Biochemist: The target is an HK97 gp10 family phage protein from Clostridium: MIELNNIDELIEGLENSDEDFEEKFEDELSKLAYEFLEKLVERTSIRNGEEVRESWIIGPIVRDEEGWHIQVYNTSKLAKSMEYGYRTTDVSQNITLFVPGNHMMRISLEEFNNDLNSEVVTWLKNFWKGEFDGNL

The starting minibinder is: DPDTLRAFIIVERDGNTSYIYVLAGDGEGNFLAQIENAISRFANVLSSDVFSDDDDSEDRERRRRRLLRRLRRYLRIFRRYLRRR

Here is the predicted structure of the unmutated complex.
Amino acid sequence: MIELNNIDELIEGLENSDEDFEEKFEDELSKLAYEFLEKLVERTSIRNGEEVRESWIIGPIVRDEEGWHIQVYNTSKLAKSMEYGYRTTDVSQNITLFVPGNHMMRISLEEFNNDLNSEVVTWLKNFWKGEFDGNL
Amino acid sequence: DPDTLRAFIIVERDGNTSYIYVLAGDGEGNFLAQIENAISRFANVLSSDVFSDDDDSEDRERRRRRLLRRLRRYLRIFRRYLRRR
Repeated sequence: MIELNNIDELIEGLENSDEDFEEKFEDELSKLAYEFLEKLVERTSIRNGEEVRESWIIGPIVRDEEGWHIQVYNTSKLAKSMEYGYRTTDVSQNITLFVPGNHMMRISLEEFNNDLNSEVVTWLKNFWKGEFDGNL
Repeated sequence: DPDTLRAFIIVERDGNTSYIYVLAGDGEGNFLAQIENAISRFANVLSSDVFSDDDDSEDRERRRRRLLRRLRRYLRIFRRYLRRR
């Protein structure tokens, strides 16, 4: 479980400044998911083929009483083994081998979390510049 | 298999406060097991808290309720995913 930042001031600012706030916020959430996806794709190895790299999907935005969420997931059955590693048997030598994982999801999450505040703050600044463009 | 490698980007409103955070699997596998483990760790901390003599029992209770609400939301999101088995 990875804990992220408080965005309360951003949400209140958006709600106060724009009638179509929900559409713009959902667009921004989609952009965040896309940026996270880009990190996943970059870190997904293709040494044994491209199936895993090509199988990342961004799901739909879901709104409920408590907020929004969006999923990013991989439809390949190989993705879990690539992430965590696996054991295999070398039948010719009758031994068990461990193939270490790539941890592309974990590392991408850590990198994304480190950048998250700056991306949200940048979006808010650009949004407010659009509101006051004639006065800037 | 419901153990598809998956992350959730979640925006949560908790009263007048809003949070964005990401939940994903770790090296131990299933997202559901991760959430249940997190609930167990947090419940243990909340119930055995010895260094809270002092301070503000209302603040501690408020933090506890917020944590439990967040964990229940994670479970609700995952249960929606699991129902598609």

How does it sit?

Structural biologist: Its first strand pairs with the target's strand from Trp68 to Asn74, while binder Leu5, Ala7, Ile9 and Val11 face a largely hydrophobic surface. All structures and binding outcomes here are computational estimates, not measurements.

Biochemist: The first trial is S18Y+F42R. Binder Ser18, on the second strand, grazes target Ile7, Asp8 and Ile11; loop residue Phe42 has no lasting contact.

Structural biologist: The pair is predicted to bind more tightly and becomes the incumbent. Tyr18 meets target Phe21, Phe25 and Trp68, while Arg42 stays clear. Filling that aromatic patch probably helps, though neither replacement is isolated.

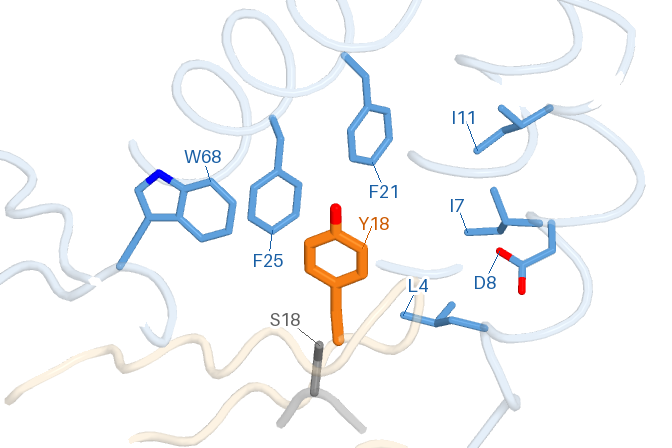
S18Y near target Phe21, Phe25 and Trp68, with the old side chain gray, the new orange and target residues blue. Only one of the repeated predictions is pictured each time, with dashes for its possible hydrogen bonds; the discussion ignores those that don't recur across predictions.

Biochemist: What about A43G+V50Y? Neither the loop alanine nor the fourth-strand valine touches the target consistently.

Structural biologist: Predicted binding tightens, so both are kept. Neither new residue makes a steady contact, leaving the gain unexplained.

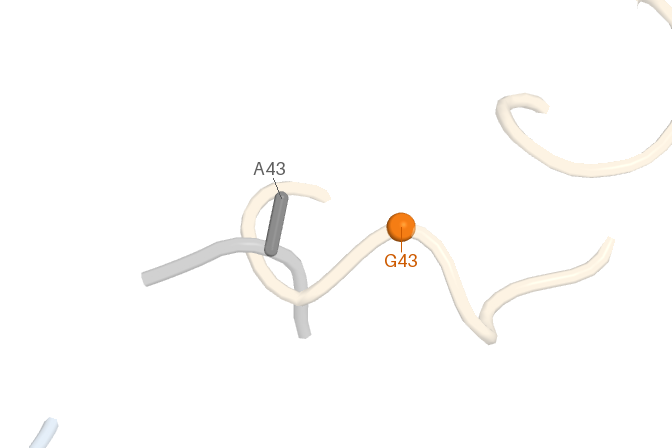
A43G, with the old binder overlaid on the new pose and no target residue close enough to draw.

Biochemist: Next is Y18L+I77H. Tyr18 touches the aromatic patch and target Ile7; Ile77, in the binder's helix, touches target His69.

Structural biologist: This is predicted to be harmless but no better, so the incumbent stays. The binder shifts and His77 disengages. Leu18 gives up target Phe25 and Trp68 but gains packing and a backbone hydrogen bond with Leu4, perhaps compensating.

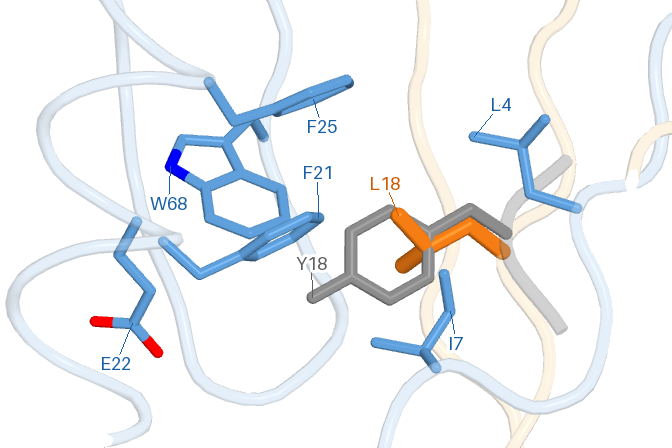
Y18L near target Leu4, Ile7, Phe21, Phe25 and Trp68.

Biochemist: And F8Y+R73F? First-strand Phe8 rests on target Gln71; helical Arg73 forms a salt bridge with target Asp64 and touches Glu66.

Structural biologist: That design is predicted to bind more weakly. Tyr8 keeps its partner, but Phe73 lies against the acidic loop with no charge to offer, a plausible cost.

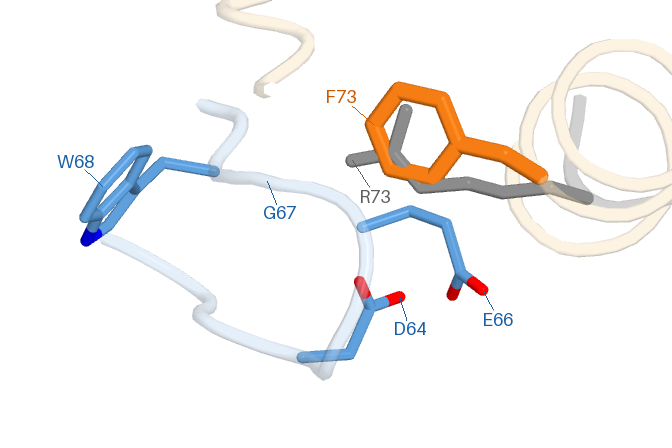
R73F beside target Asp64, Glu66 and Gly67.

Biochemist: In E12A+Y19N, binder Glu12 only brushes target Glu66, and second-strand Tyr19 leans on target Glu3.

Structural biologist: The prediction is weaker binding. Ala12 and Asn19 hardly reach those partners, the binder moves, and its Tyr18 loses target Ile7 and Phe25. Removing the ring may unsettle its neighbour.

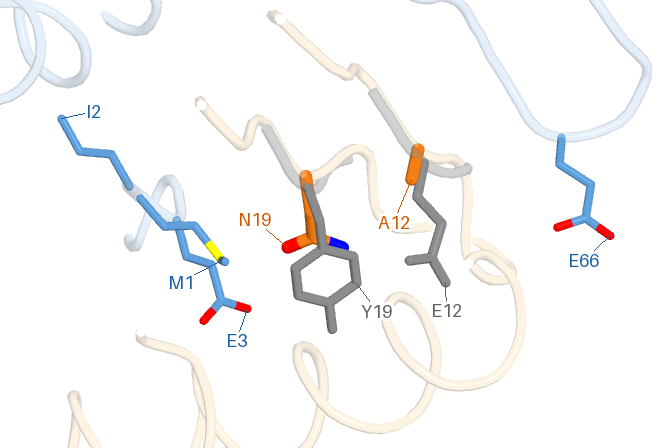
Y19N and E12A with target Met1, Ile2, Glu3 and Glu66.

Biochemist: What does I9L do? Binder Ile9 nestles among target Leu29, Ala33, Ile70 and Phe112.

Structural biologist: It is predicted to be harmful. Leu9 retains the backbone bond to target Ile70 but loses the packing, suggesting that its different branching fits this pose less well.

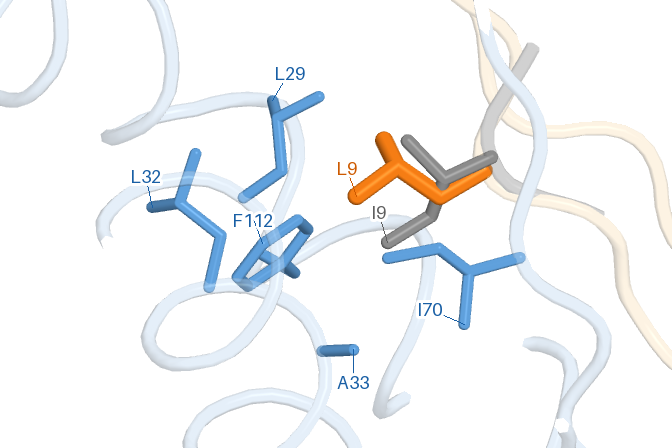
I9L among target Leu29, Ala33, Ile70 and Phe112.

Biochemist: Then V11H+R73K. Binder Val11 contacts target Phe25, Leu29 and Trp68, and Arg73 pairs with target Asp64.

Structural biologist: Predicted binding is far weaker, with no reliable placement of the binder. Lysine preserves the charge, so the larger, polar histidine in a hydrophobic site is the likelier, unproven cause.

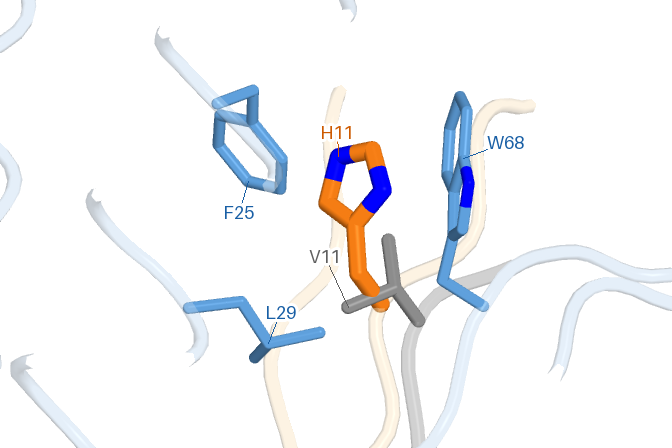
V11H with target Phe25, Leu29 and Trp68.

Biochemist: How about I20V? This second-strand isoleucine touches target Leu4 and Val120.

Structural biologist: The replacement is predicted to be harmful. Val20 keeps target Val120 and trades Leu4 for Leu116, while binder Ile9 loses its packing against target Ile70. The shorter side chain may let the sheet settle less favorably.

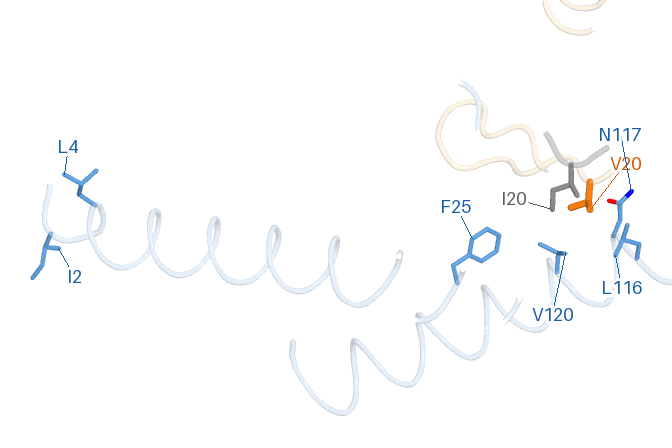
I20V near target Leu4, Leu116 and Val120.

Biochemist: N16Y changes a binder loop residue lying against target Asp8.

Structural biologist: Binding is predicted to weaken. Tyr16 finds no stable partner, and the repositioned binder's Tyr18 loses target Ile7 and Phe25. The turn may suit a small polar residue better.

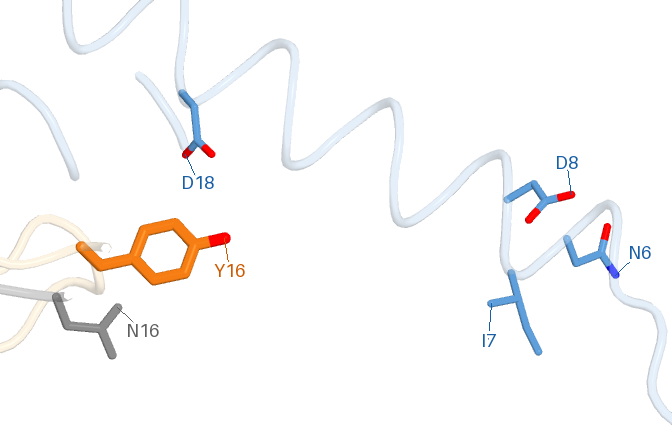
N16Y near target Asn6, Ile7 and Asp8.

Biochemist: And L5Q? Binder Leu5 sits among target Ala79, Glu83, Tyr84 and Met105, with a backbone bond to Asn74.

Structural biologist: It is predicted to bind far more weakly. Gln5 keeps that bond and touches target Trp56, Glu83 and Met105, but loses Ala79 and Tyr84. Burying a polar amide here is probably costly.

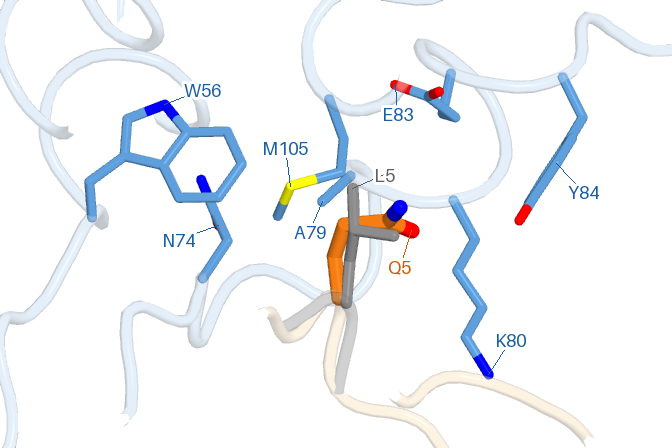
L5Q among target Trp56, Ala79, Glu83, Tyr84 and Met105.

Biochemist: V22F+D26E alters the second strand, where Val22 touches target Leu109 and Phe112, and Asp26 forms a salt bridge with target Lys80.

Structural biologist: Predicted binding is about unchanged, and the incumbent stands. Phe22 reaches target Leu32, Phe36, Phe112 and Asn113; Glu26 swaps the salt bridge for a hydrogen bond to target Tyr84. Gains and losses may cancel.

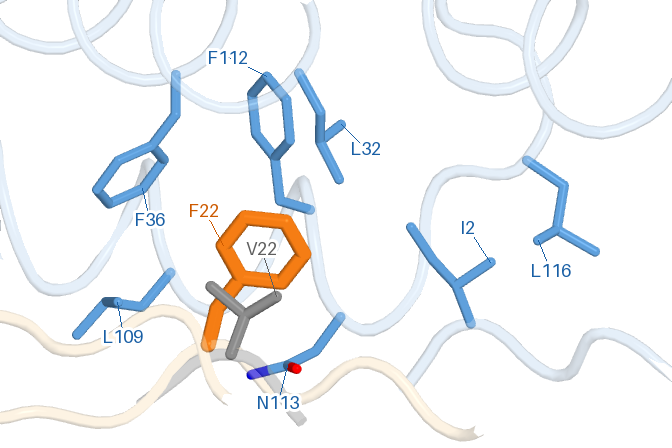
V22F near target Leu32, Phe36, Phe112 and Asn113.

Biochemist: What about R6Y? Binder Arg6 hydrogen-bonds to target Gln71 and lies along Tyr73.

Structural biologist: This is predicted to be helpful and is carried forward. Tyr6 drops the hydrogen bond but stays against target Tyr73, and the binder shifts so its Asp3 engages target Lys77 and Lys80. Ring-to-ring packing may suit this strand face.

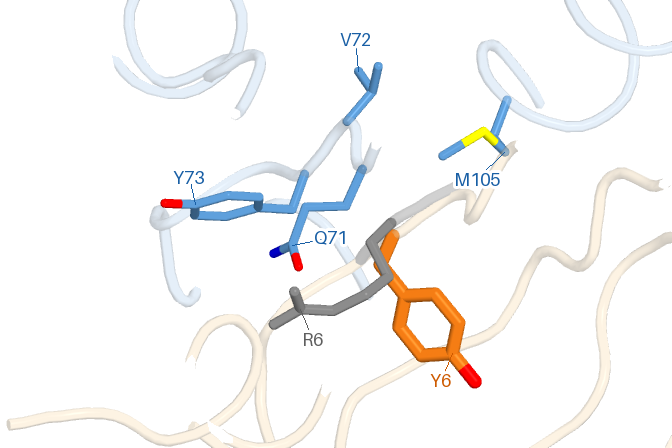
R6Y beside target Gln71 and Tyr73.

Biochemist: F31P replaces a binder loop residue with no persistent target contact.

Structural biologist: It is predicted to bind more tightly, making a new incumbent. Pro31 only skims target Tyr84, but binder Arg13 and Asp26 gain salt bridges with target Asp18 and Lys80, respectively. Proline may act indirectly by stiffening the loop.

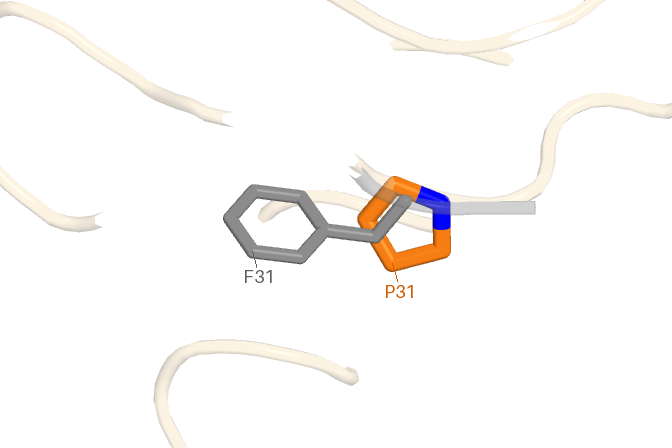
F31P, with no target residue close enough to draw.

Biochemist: Now L5V+N30T. Leu5 currently touches target Trp56, Ala79, Lys80, Glu83 and Met105; loop residue Asn30 grazes Lys80.

Structural biologist: The pair is predicted to be very harmful, and no dependable complex emerges. Valine may be too short for the pocket, though Thr30 could contribute.

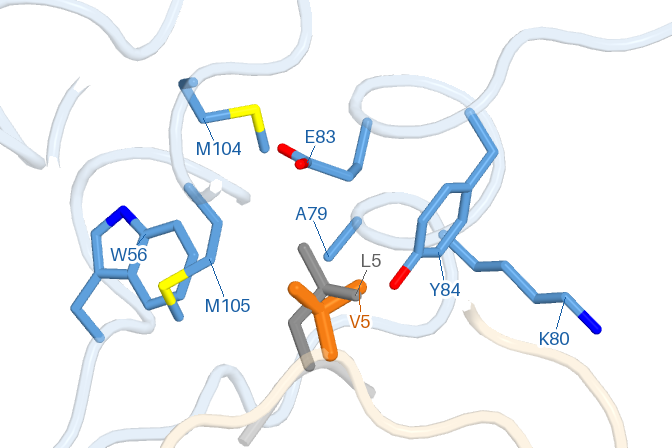
L5V with target Trp56, Ala79, Lys80, Glu83 and Met105.

Biochemist: And I9L+E12K? Ile9's side chain now touches just target Ala33, and Glu12 sits near the like-charged target Glu66.

Structural biologist: Together they are predicted to bind more tightly, and both stay. Leu9 keeps the same contacts, while Lys12 forms a salt bridge with target Glu66. Turning repulsion into attraction is the likely gain, since I9L alone hurt earlier, though in a pose where isoleucine had more packing to lose.

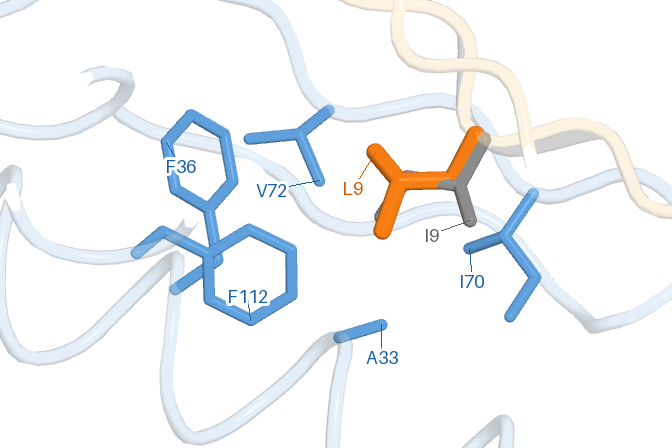
I9L near target Ala33, Phe36 and Ile70.

Biochemist: L5Q+K12R changes the pocket leucine and that lysine paired with target Glu66.

Structural biologist: Much weaker binding is predicted. The binder moves, Gln5 loses target Trp56 and Met105, and Arg12 scarcely reaches Glu66. L5Q alone was already very damaging, so arginine's share is uncertain.

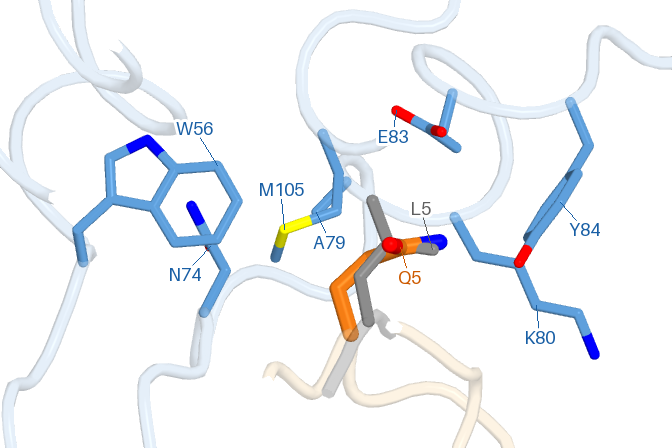
L5Q near target Trp56, Ala79, Lys80, Glu83 and Met105.

Biochemist: What of P31L, at the loop proline skimming target Tyr84?

Structural biologist: It is predicted to be very harmful. Leu31 makes no lasting contact, and distant interactions disappear, including binder Arg13's salt bridge with target Asp18. Both phenylalanine and leucine trail proline, which suggests loop shape matters more here than hydrophobic bulk.

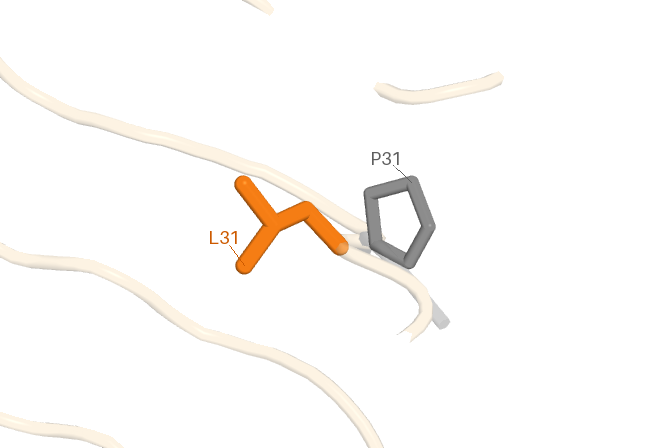
P31L, with no target residue near enough to show.

Biochemist: Which design is best overall?

Structural biologist: The incumbent, carrying R6Y+I9L+E12K+S18Y+F31P+F42R+A43G+V50Y, is predicted to bind far more tightly than the start, with a confidently modelled interface.

Its sequence is: DPDTLYAFLIVKRDGNTYYIYVLAGDGEGNPLAQIENAISRRGNVLSSDYFSDDDDSEDRERRRRRLLRRLRRYLRIFRRYLRRR

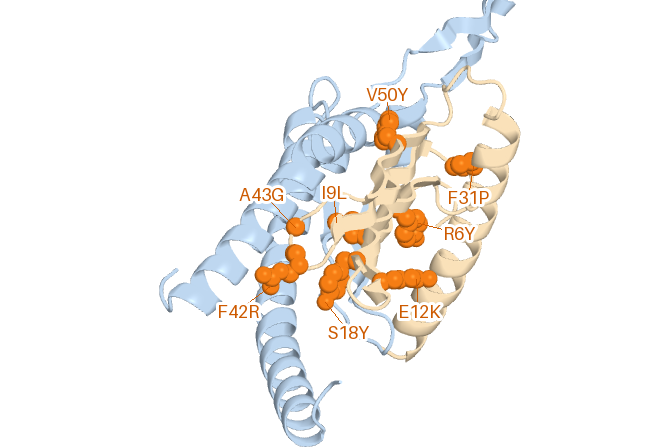
The final complex, with the target pale blue, the binder pale orange and side chains differing from the start as orange spheres.

Biochemist: So what does this target want?

Structural biologist: The predictions favor a strand paired along target Glu66 to Asn74, with Leu5 in the pocket by target Met105 and compact hydrophobic residues at binder positions 7, 9 and 11. They also favor Tyr6 against target Tyr73, and positive Lys12 and Arg13 facing target Glu66, Asp18 and Glu22.

Elsewhere in the binder, they favor tyrosine at 18 on the aromatic patch, though leucine seems tolerated, isoleucine at 20 and proline at 31. In the final model, binder Asp26 and Glu28 pair with target Lys80, while binder Ile35, Asn37 and Tyr50 line the target's helix around Asn113.

The clearest things to avoid are glutamine at binder position 5 and losing Pro31, followed by shortening Ile20 or putting tyrosine at 16. Paired replacements also caution, less certainly, against valine at 5, histidine at 11, and removing Tyr19's ring or Arg73's charge.